# Reshaping a minibinder against a GIY-YIG domain protein

The surface this binder covers is mostly helical, with a stretch of strand along one edge. Leucines, isoleucines and alanines make much of it greasy, with polar and charged side chains scattered around them. It belongs to our target, a bacterial GIY-YIG domain-containing protein.

Target sequence: MSESRGCWYIYLIRCGDGSLYTGITTDVSRRLAEHRDTDGKGKGAKSLRGKQPLTIAFSTTVGSRSAALKIEYAIKQLGKADKEALLSQQLDLDTLKSLSQSDE

The 66-residue starting minibinder: NQAAIIRTQEQIIMTWVAIRLRKRALREGTARKEFGVSPSELRRIVKRLKRRLRNLFKRAIRLLEQ

The predicted pose of the binder on its target:
């Protein structure tokens, strides 16, 4: 049986004030829409209120919920400079897949 | 295998974060307080973690080429 309703992702959101927000979800697009709160339902994180625009700066699947929670905790221990460095290190799965496939 | 690729990605991220936290402790002079080791031992641990990270990248790329 599949492990969860979907693979878990970690993500970092770039906020309008330049800050980075770390979270986990099974659906990055849905969670981002909730954080943007354009329908006013208040489902997004309160700490992101008033910080529009919100964009996904980094996301990758990590499979299980327990892995996502562990990684989220670890990333939240980082300072701003290290979170910025995380974005430049190209650690997401899509980037690794691109590196493994040669261009014509 | 997809499961192996995802597990390797998890290990890459955790190893990278472990390196950054330890390098910060070296910069701030908190190696003994945060990690229970001398600064020189923490530098050696960082070197080992960097080697592990390089090997994890190689493994991830090999898995993706299959």
């Amino acid at each position: 049986m599949s492990e969860s309703r979907g693979c878990w992702y970690i993500y970092l959101i770039r906020c309008g004030d330049g800050s980075l927000y770390t979270g986990i979800t099974t659906d990055v697009s849905r969670r981002l829409a909730e954080h943007r709160d354009t329908d006013g339902k208040g489902k997004g994180a309160k700490s992101l209120r008033g910080k529009q625009p919100l964009t996904i700066a980094f996301s990758t699947t990590v499979g299980s919920r327990s892995a996502a929670l562990k990684i989220e905790y670890a990333i939240k221990q980082l300072g701003k400079a290290d979170k910025e460095a995380l974005l430049s290190q190209q650690l997401d799965l899509d980037t690794l897949k691109s590196l493994s496939q040669s261009d014509e | 295998n997809q499961a192996a690729i995802i597990r390797t990605q998890e290990q890459i991220i955790m190893t990278w974060v472990a390196i950054r936290l330890r390098k910060r402790a070296l910069r701030e002079g908190t190696a003994r307080k945060e990690f229970g080791v001398s600064p020189s031992e923490l530098r050696r641990i960082v070197k080992r973690l960097k080697r592990r990270l390089r090997n994890l990248f190689k493994r991830a790329i090999r898995l993706l080429e299959q």

All structures and binding changes here are computed predictions, not lab measurements. Each step makes one or more substitutions in the parent, meaning the best design so far.

## p.Met14Tyr, p.Val17Tyr and p.Glu65Asn

Are p.Met14Tyr, p.Val17Tyr and p.Glu65Asn a good idea together? A bad one: predicted binding drops sharply, and the parent stays.

In the binder's first helix, Met14 lies against target Lys70, Ile71 and Ala74, and Val17 against target Ala74 and Leu78. In its third helix, Glu65 meets target Ser100. The variant cannot be placed reliably, so its contacts are unknown. Tyrosines a turn apart may crowd the interface, but no single substitution can be blamed.

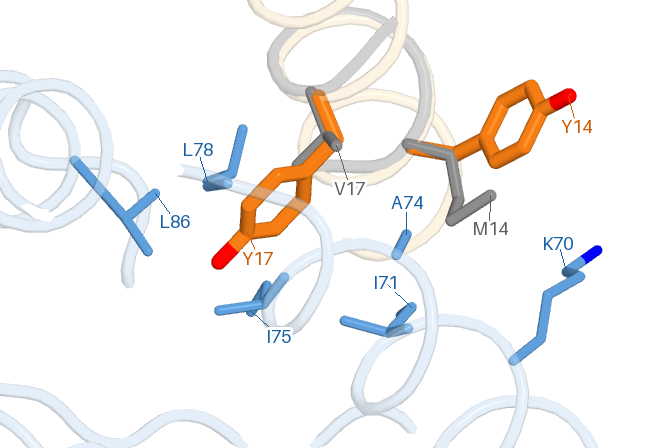
The p.Val17Tyr and p.Met14Tyr substitutions are overlaid on the parent's pose, with old side chains gray, new ones orange, and target residues including Lys70, Ile71, Ala74 and Leu78 blue. The close-ups each come from a single predicted structure, whose polar contacts are dashed; the description keeps to bonds found in a majority of the models.

## p.Lys23Glu

Does the p.Lys23Glu variant bind more tightly than the parent? No, it is predicted to bind about as tightly, and is set aside.

Neither side chain at this first-helix position keeps a steady hold on the target, which probably explains why reversing the charge matters so little.

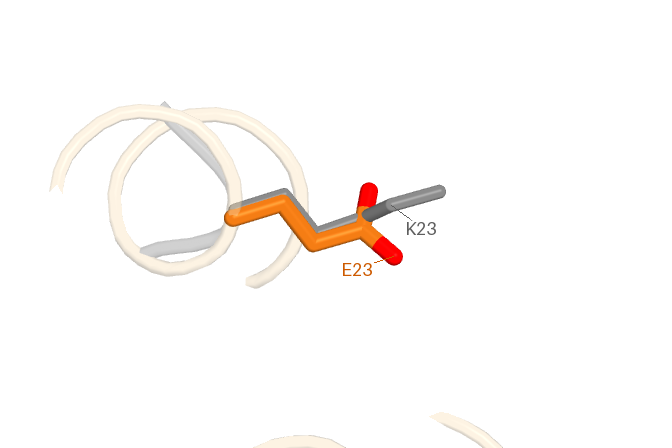
The p.Lys23Glu site has no target residue close enough to draw.

## p.Met14Tyr

Does p.Met14Tyr alone improve binding, or is it a liability? Neither: it is predicted to be neutral, and the parent stands.

The tyrosine covers target Lys70, Ile71 and Ala74, as methionine does. Binder Val17 gains contact with target Ile75, while binder Glu10 loses its salt bridge to target Lys70. The ring evidently fits, so it cannot by itself explain the first step's drop.

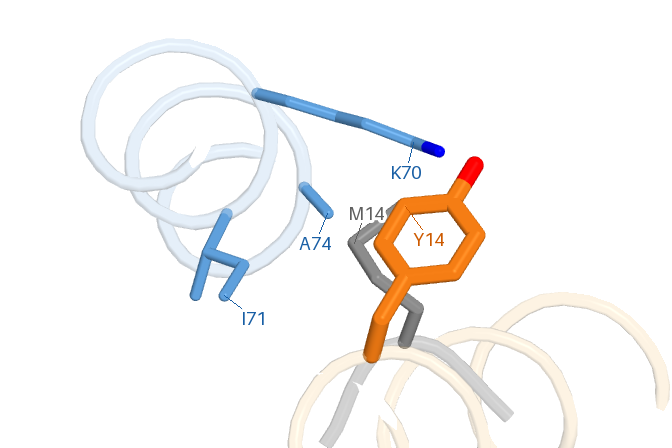
Here p.Met14Tyr appears beside target Lys70, Ile71 and Ala74.

## p.Glu10Ser

What about p.Glu10Ser, good idea or bad? Good: predicted affinity rises, and this becomes the parent.

The first-helix glutamate rests on target Ala67 and Ile71 and pairs with Lys70. Serine instead hydrogen-bonds to the backbone of target Val62, and binder Met14 loses contact with target Lys70. A small, neutral side chain plausibly suits this greasy spot, where stripping water from a carboxylate may cost more than a salt bridge repays.

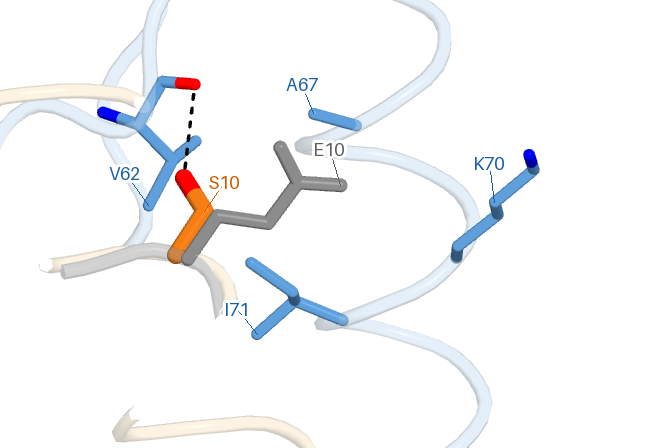
Target Val62, Ala67, Lys70 and Ile71 are drawn around p.Glu10Ser.

## p.Phe57Ala

Does p.Phe57Ala give a tighter binder than the parent? Yes, modelled binding is tighter, and the alanine is carried forward.

Phenylalanine in the third helix leans on target Leu91 and Leu96, whereas alanine sits against Leu96, Leu99 and Ser100. Binder Gln9 moves its hydrogen bond from the backbone of target Leu91 to that of Thr61. Binder Gln9 and Ile13 now pack against target Leu91, while binder Trp16 leaves it and binder Leu64 eases off target Leu96. Removing the ring may let the helices settle more comfortably.

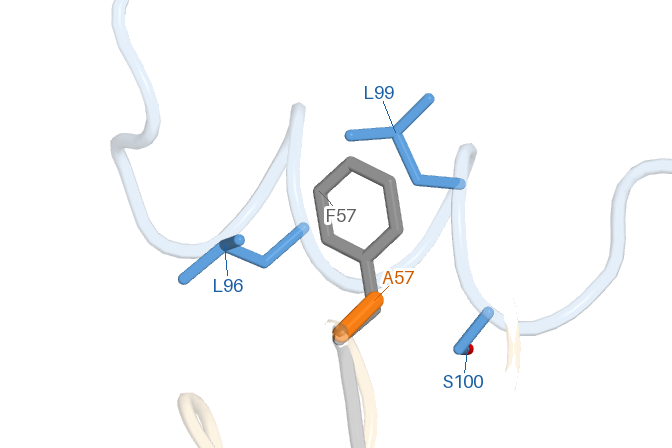
The p.Phe57Ala site is shown with target Leu96, Leu99 and Ser100, the old binder overlaid on the new pose.

## p.Lys47Arg

Is p.Lys47Arg an improvement or a liability? Neither, by prediction, so the parent is unchanged.

This third-helix swap keeps the positive charge, and neither residue makes lasting contact with the target.

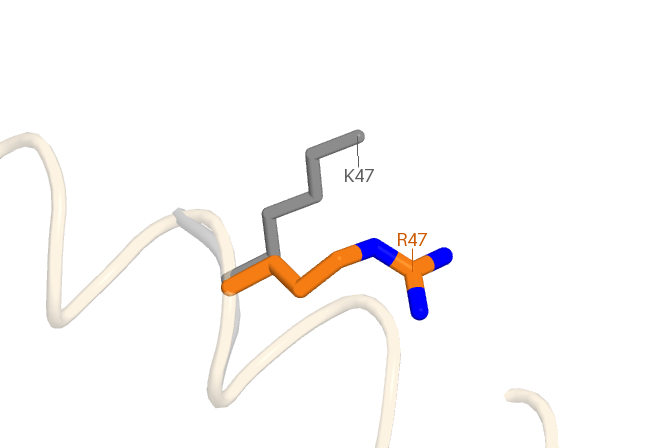
The p.Lys47Arg site appears with no target residue near enough to show.

## p.Leu64Ile

Is p.Leu64Ile a good or bad move? Neither, really: computed binding holds steady, and leucine stays.

Near the end of the third helix, both side chains only graze target Leu96, so moving the branch point probably has little to affect.

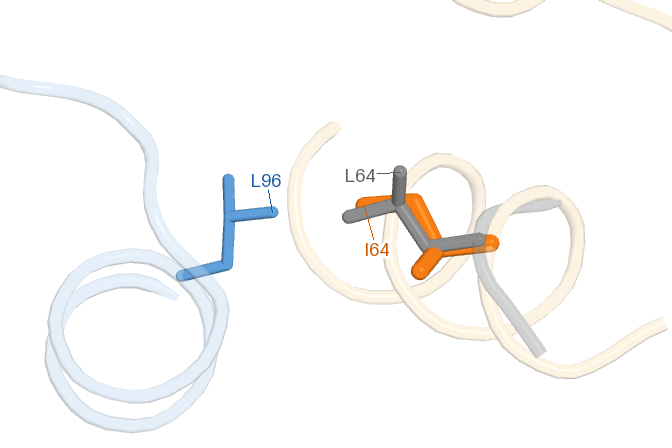
Target Leu96 is drawn beside p.Leu64Ile.

## p.Ile13Met, p.Ala60Leu and p.Ile61Leu

Does a variant with p.Ile13Met, p.Ala60Leu and p.Ile61Leu bind more tightly than the parent? No, it is predicted to bind less tightly, and is dropped.

Binder Ile13 contacts target Leu91, while methionine reaches to target Ile10, Phe58 and Ile71. In the third helix, position 60 keeps target Leu96, and position 61 keeps target Leu96 and Lys97 but loses Leu93. Binder Leu53 gains target Leu99, but binder Gln9 loses its bond to target Thr61 and binder Ala57 leaves target Leu96. The new shapes may disturb a close fit, though their effects cannot be separated.

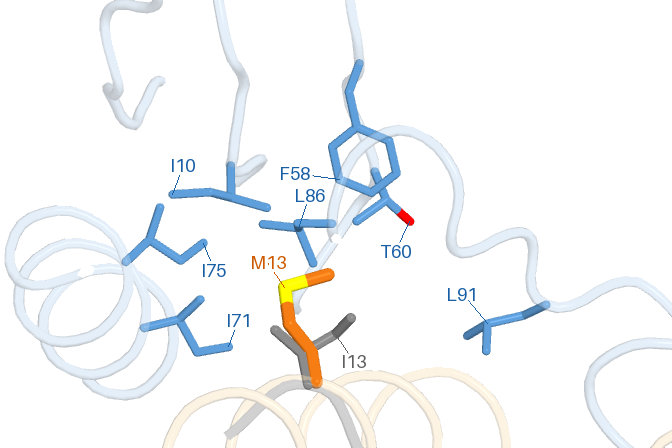
Here p.Ile13Met is shown among target residues including Ile10, Phe58, Ile71 and Leu91.

## p.Met14Tyr, p.Glu34Lys and p.Lys47Arg

Do p.Met14Tyr, p.Glu34Lys and p.Lys47Arg together help or hinder? They improve predicted binding, and all three enter the parent.

Binder Tyr14 keeps methionine's contacts with target Lys70, Ile71 and Ala74. Positions 34, in the binder's second helix, and 47 have no steady partner before or after, and binder Ser10 loses its hydrogen bond to target Val62. The contacts do not explain the gain. Both p.Met14Tyr and p.Lys47Arg are neutral alone, but the former on an earlier parent, so p.Glu34Lys cannot simply take the credit.

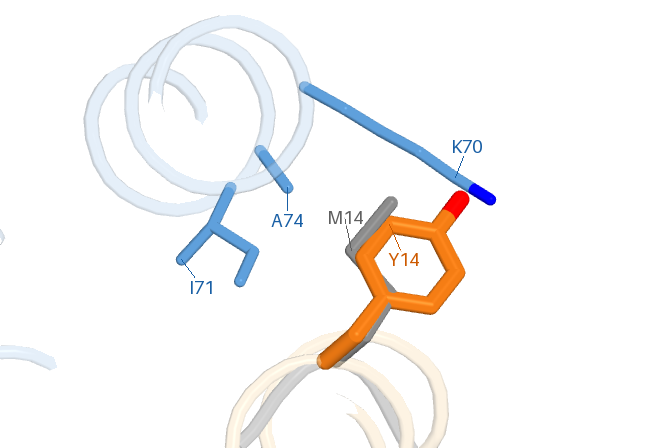
Target Lys70, Ile71 and Ala74 frame p.Met14Tyr.

## p.Leu21Ala, p.Arg24Asn and p.Leu53Glu

How about p.Leu21Ala, p.Arg24Asn and p.Leu53Glu, good idea or bad? Bad: predicted binding falls steeply, and none is kept.

First-helix Leu21 covers target Ala74, Gln77 and Leu78, while alanine only brushes Leu78. Position 24 trades glancing contacts with target Gln77, Leu78 and Gly79 for a hydrogen bond to Asp82. Third-helix Glu53 presses on target Leu99, which leucine only skims. Binder Gln9 and Lys50 also lose their bonds to the backbone of target Thr61 and Asp103, respectively. Lost hydrophobic cover and a charge beside a leucine are both plausible costs.

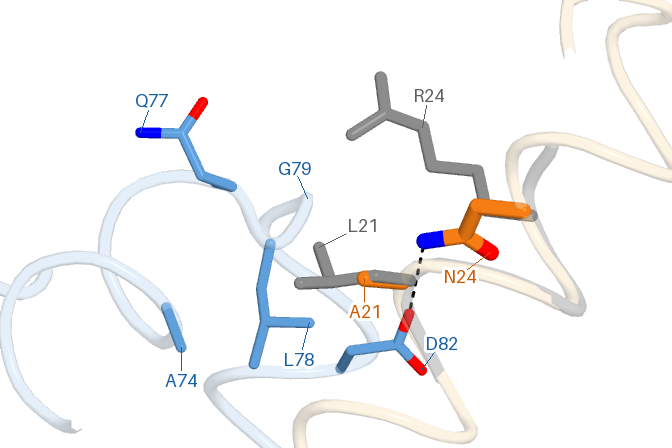
The p.Leu21Ala and p.Arg24Asn sites appear with target Ala74, Gln77, Leu78, Gly79 and Asp82.

## p.Lys50Arg

Does p.Lys50Arg tighten the parent's grip? No, the modelled grip is about the same, and lysine remains.

From the third helix, both residues lie against target Asp103 and Glu104 and hydrogen-bond to the Asp103 backbone. Arginine adds a bond to the Glu104 backbone, which may be worth little at a potentially mobile chain end.

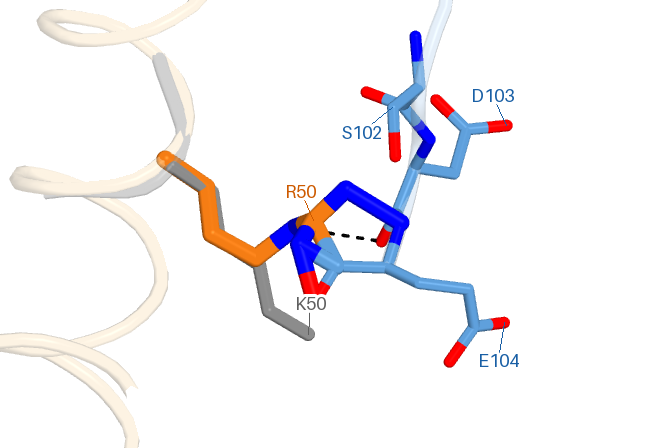
Here p.Lys50Arg is drawn with target Ser102, Asp103 and Glu104.

## p.Arg20Lys

Is p.Arg20Lys an asset or a liability? Neither: it is computed to be neutral and is not adopted.

First-helix Arg20 forms a salt bridge with target Asp82. Lysine keeps the contact without the bridge, suggesting that the pairing contributes little.

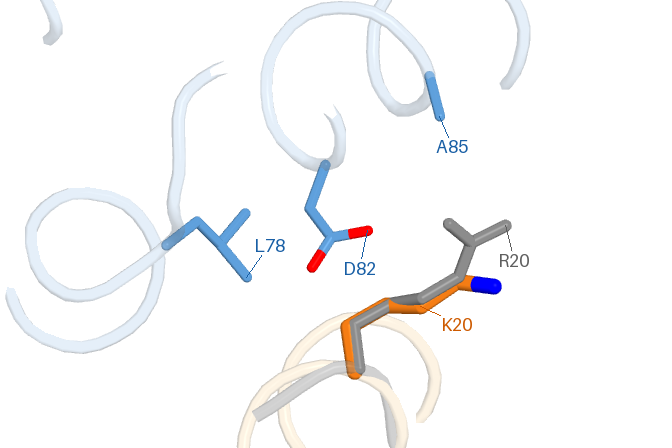
Target Leu78, Asp82 and Ala85 are shown near p.Arg20Lys.

## p.Ile13Arg, p.Tyr14Asn and p.Lys23Ile

Is combining p.Ile13Arg, p.Tyr14Asn and p.Lys23Ile a good idea? No, expected binding plunges, and the parent stays.

In the parent, Ile13 meets target Leu91, Tyr14 covers target Lys70, Ile71 and Ala74, and Lys23 now hydrogen-bonds to the backbone of target Glu104. No trustworthy arrangement emerges for the variant. Putting charged and polar groups on a greasy face is a likely problem, although nothing isolates it.

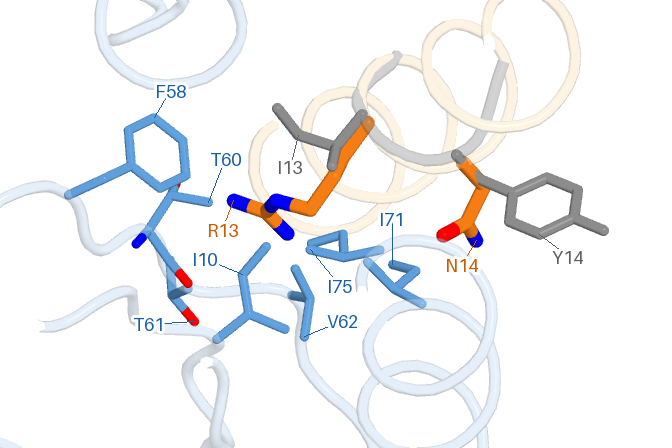
The p.Ile13Arg and p.Tyr14Asn substitutions are overlaid on the parent's pose, near target residues including Ile10, Phe58, Val62, Ile71 and Ile75.

## p.Lys23Glu on the current parent

Does p.Lys23Glu make this parent bind more tightly? No, just about as tightly in the prediction, so it is left out.

Glutamate gives up the bond to target Glu104, and binder Lys50 lets go of target Asp103, while binder Arg54 gains contact with target Ser102. These particular links to the target's acidic tail seem dispensable.

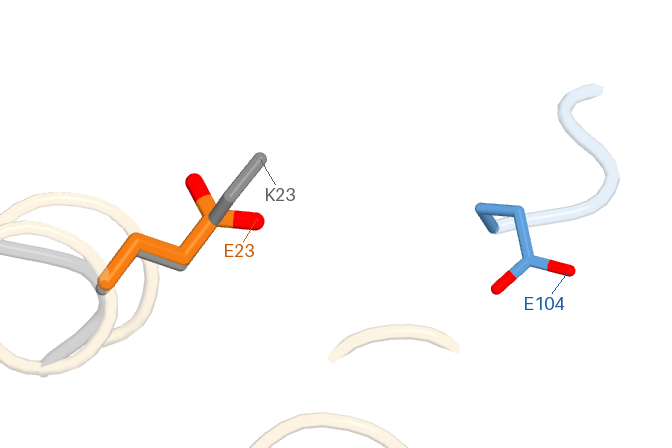
Target Glu104 appears beside p.Lys23Glu.

## p.Ile6Leu, p.Arg20His and p.Ala57Leu

Do p.Ile6Leu, p.Arg20His and p.Ala57Leu improve binding or hurt it? Neither: the set is predicted to be neutral and is not retained.

First-helix position 6 keeps target Thr61 and trades Val62 for Gly63. Binder His20 touches target Asp82 without arginine's salt bridge. Binder Leu57 only grazes target Leu91 and Leu96, giving up alanine's seat on Leu96, Leu99 and Ser100. Binder Gln9 returns its hydrogen bond to target Leu91 and, with binder Ile5, gains target Leu93. Gains and losses may cancel.

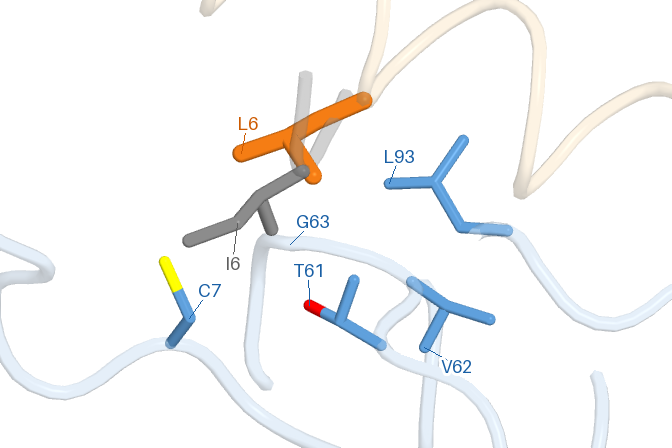
The p.Ile6Leu site is drawn with target Cys7, Thr61, Val62, Gly63 and Leu93.

## p.Lys50His

And p.Lys50His, good idea or bad? Neither, really: predicted binding holds steady, and the parent keeps lysine.

Histidine stays against target Glu104 but loses lysine's packing and backbone hydrogen bond with Asp103, again suggesting that this link matters little.

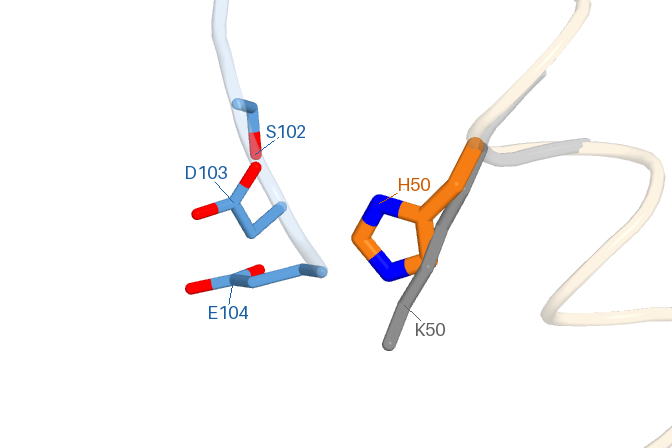
Here p.Lys50His appears with target Ser102, Asp103 and Glu104.

## The resulting design

The best design carries p.Glu10Ser, p.Met14Tyr, p.Glu34Lys, p.Lys47Arg and p.Phe57Ala, and is predicted to bind far better than the starting one.

Its sequence: NQAAIIRTQSQIIYTWVAIRLRKRALREGTARKKFGVSPSELRRIVRRLKRRLRNLAKRAIRLLEQ

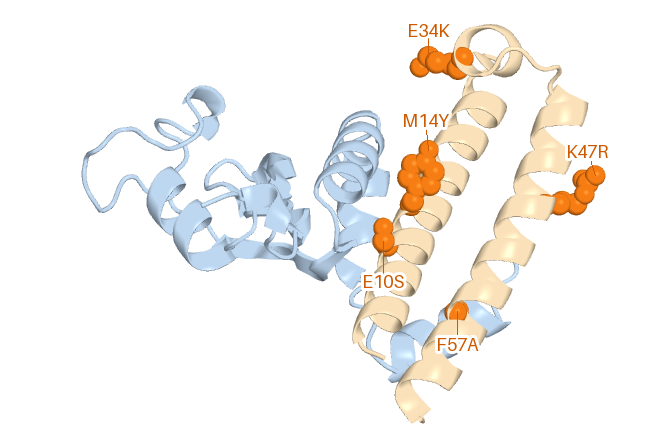
The whole final complex shows the target in pale blue, the binder in pale orange, and side chains that differ from the start as orange spheres.

## What this target wants

The predictions favor a largely hydrophobic stripe along the binder's first helix. Ile6 meets target Thr61 and Val62, Ile12 and Ile13 meet target Leu91, and Trp16 covers target Ala85, Leu86 and Gln89. Binder Tyr14, Val17 and Leu21 follow the target from Lys70 to Leu78, with methionine also fitting at 14. From the third helix, Ala57, Ala60 and Ile61 gather around target Leu96.

The clearest predicted gains come from smaller side chains: neutral serine for glutamate at binder position 10, and alanine for phenylalanine at 57, although leucine there is tolerated in combination. Binder Gln9 supplies hydrogen bonds to the target's strand, while the polar contacts at binder positions 20, 23 and 50 can each change with little predicted effect.

What to avoid is less certain, because every predicted loss involves several substitutions. The results caution against sets that add bulk at binder position 17 or around 13 and 60, put charged or small polar residues at 13 and 14, or trim Leu21 while adding a charge at 53.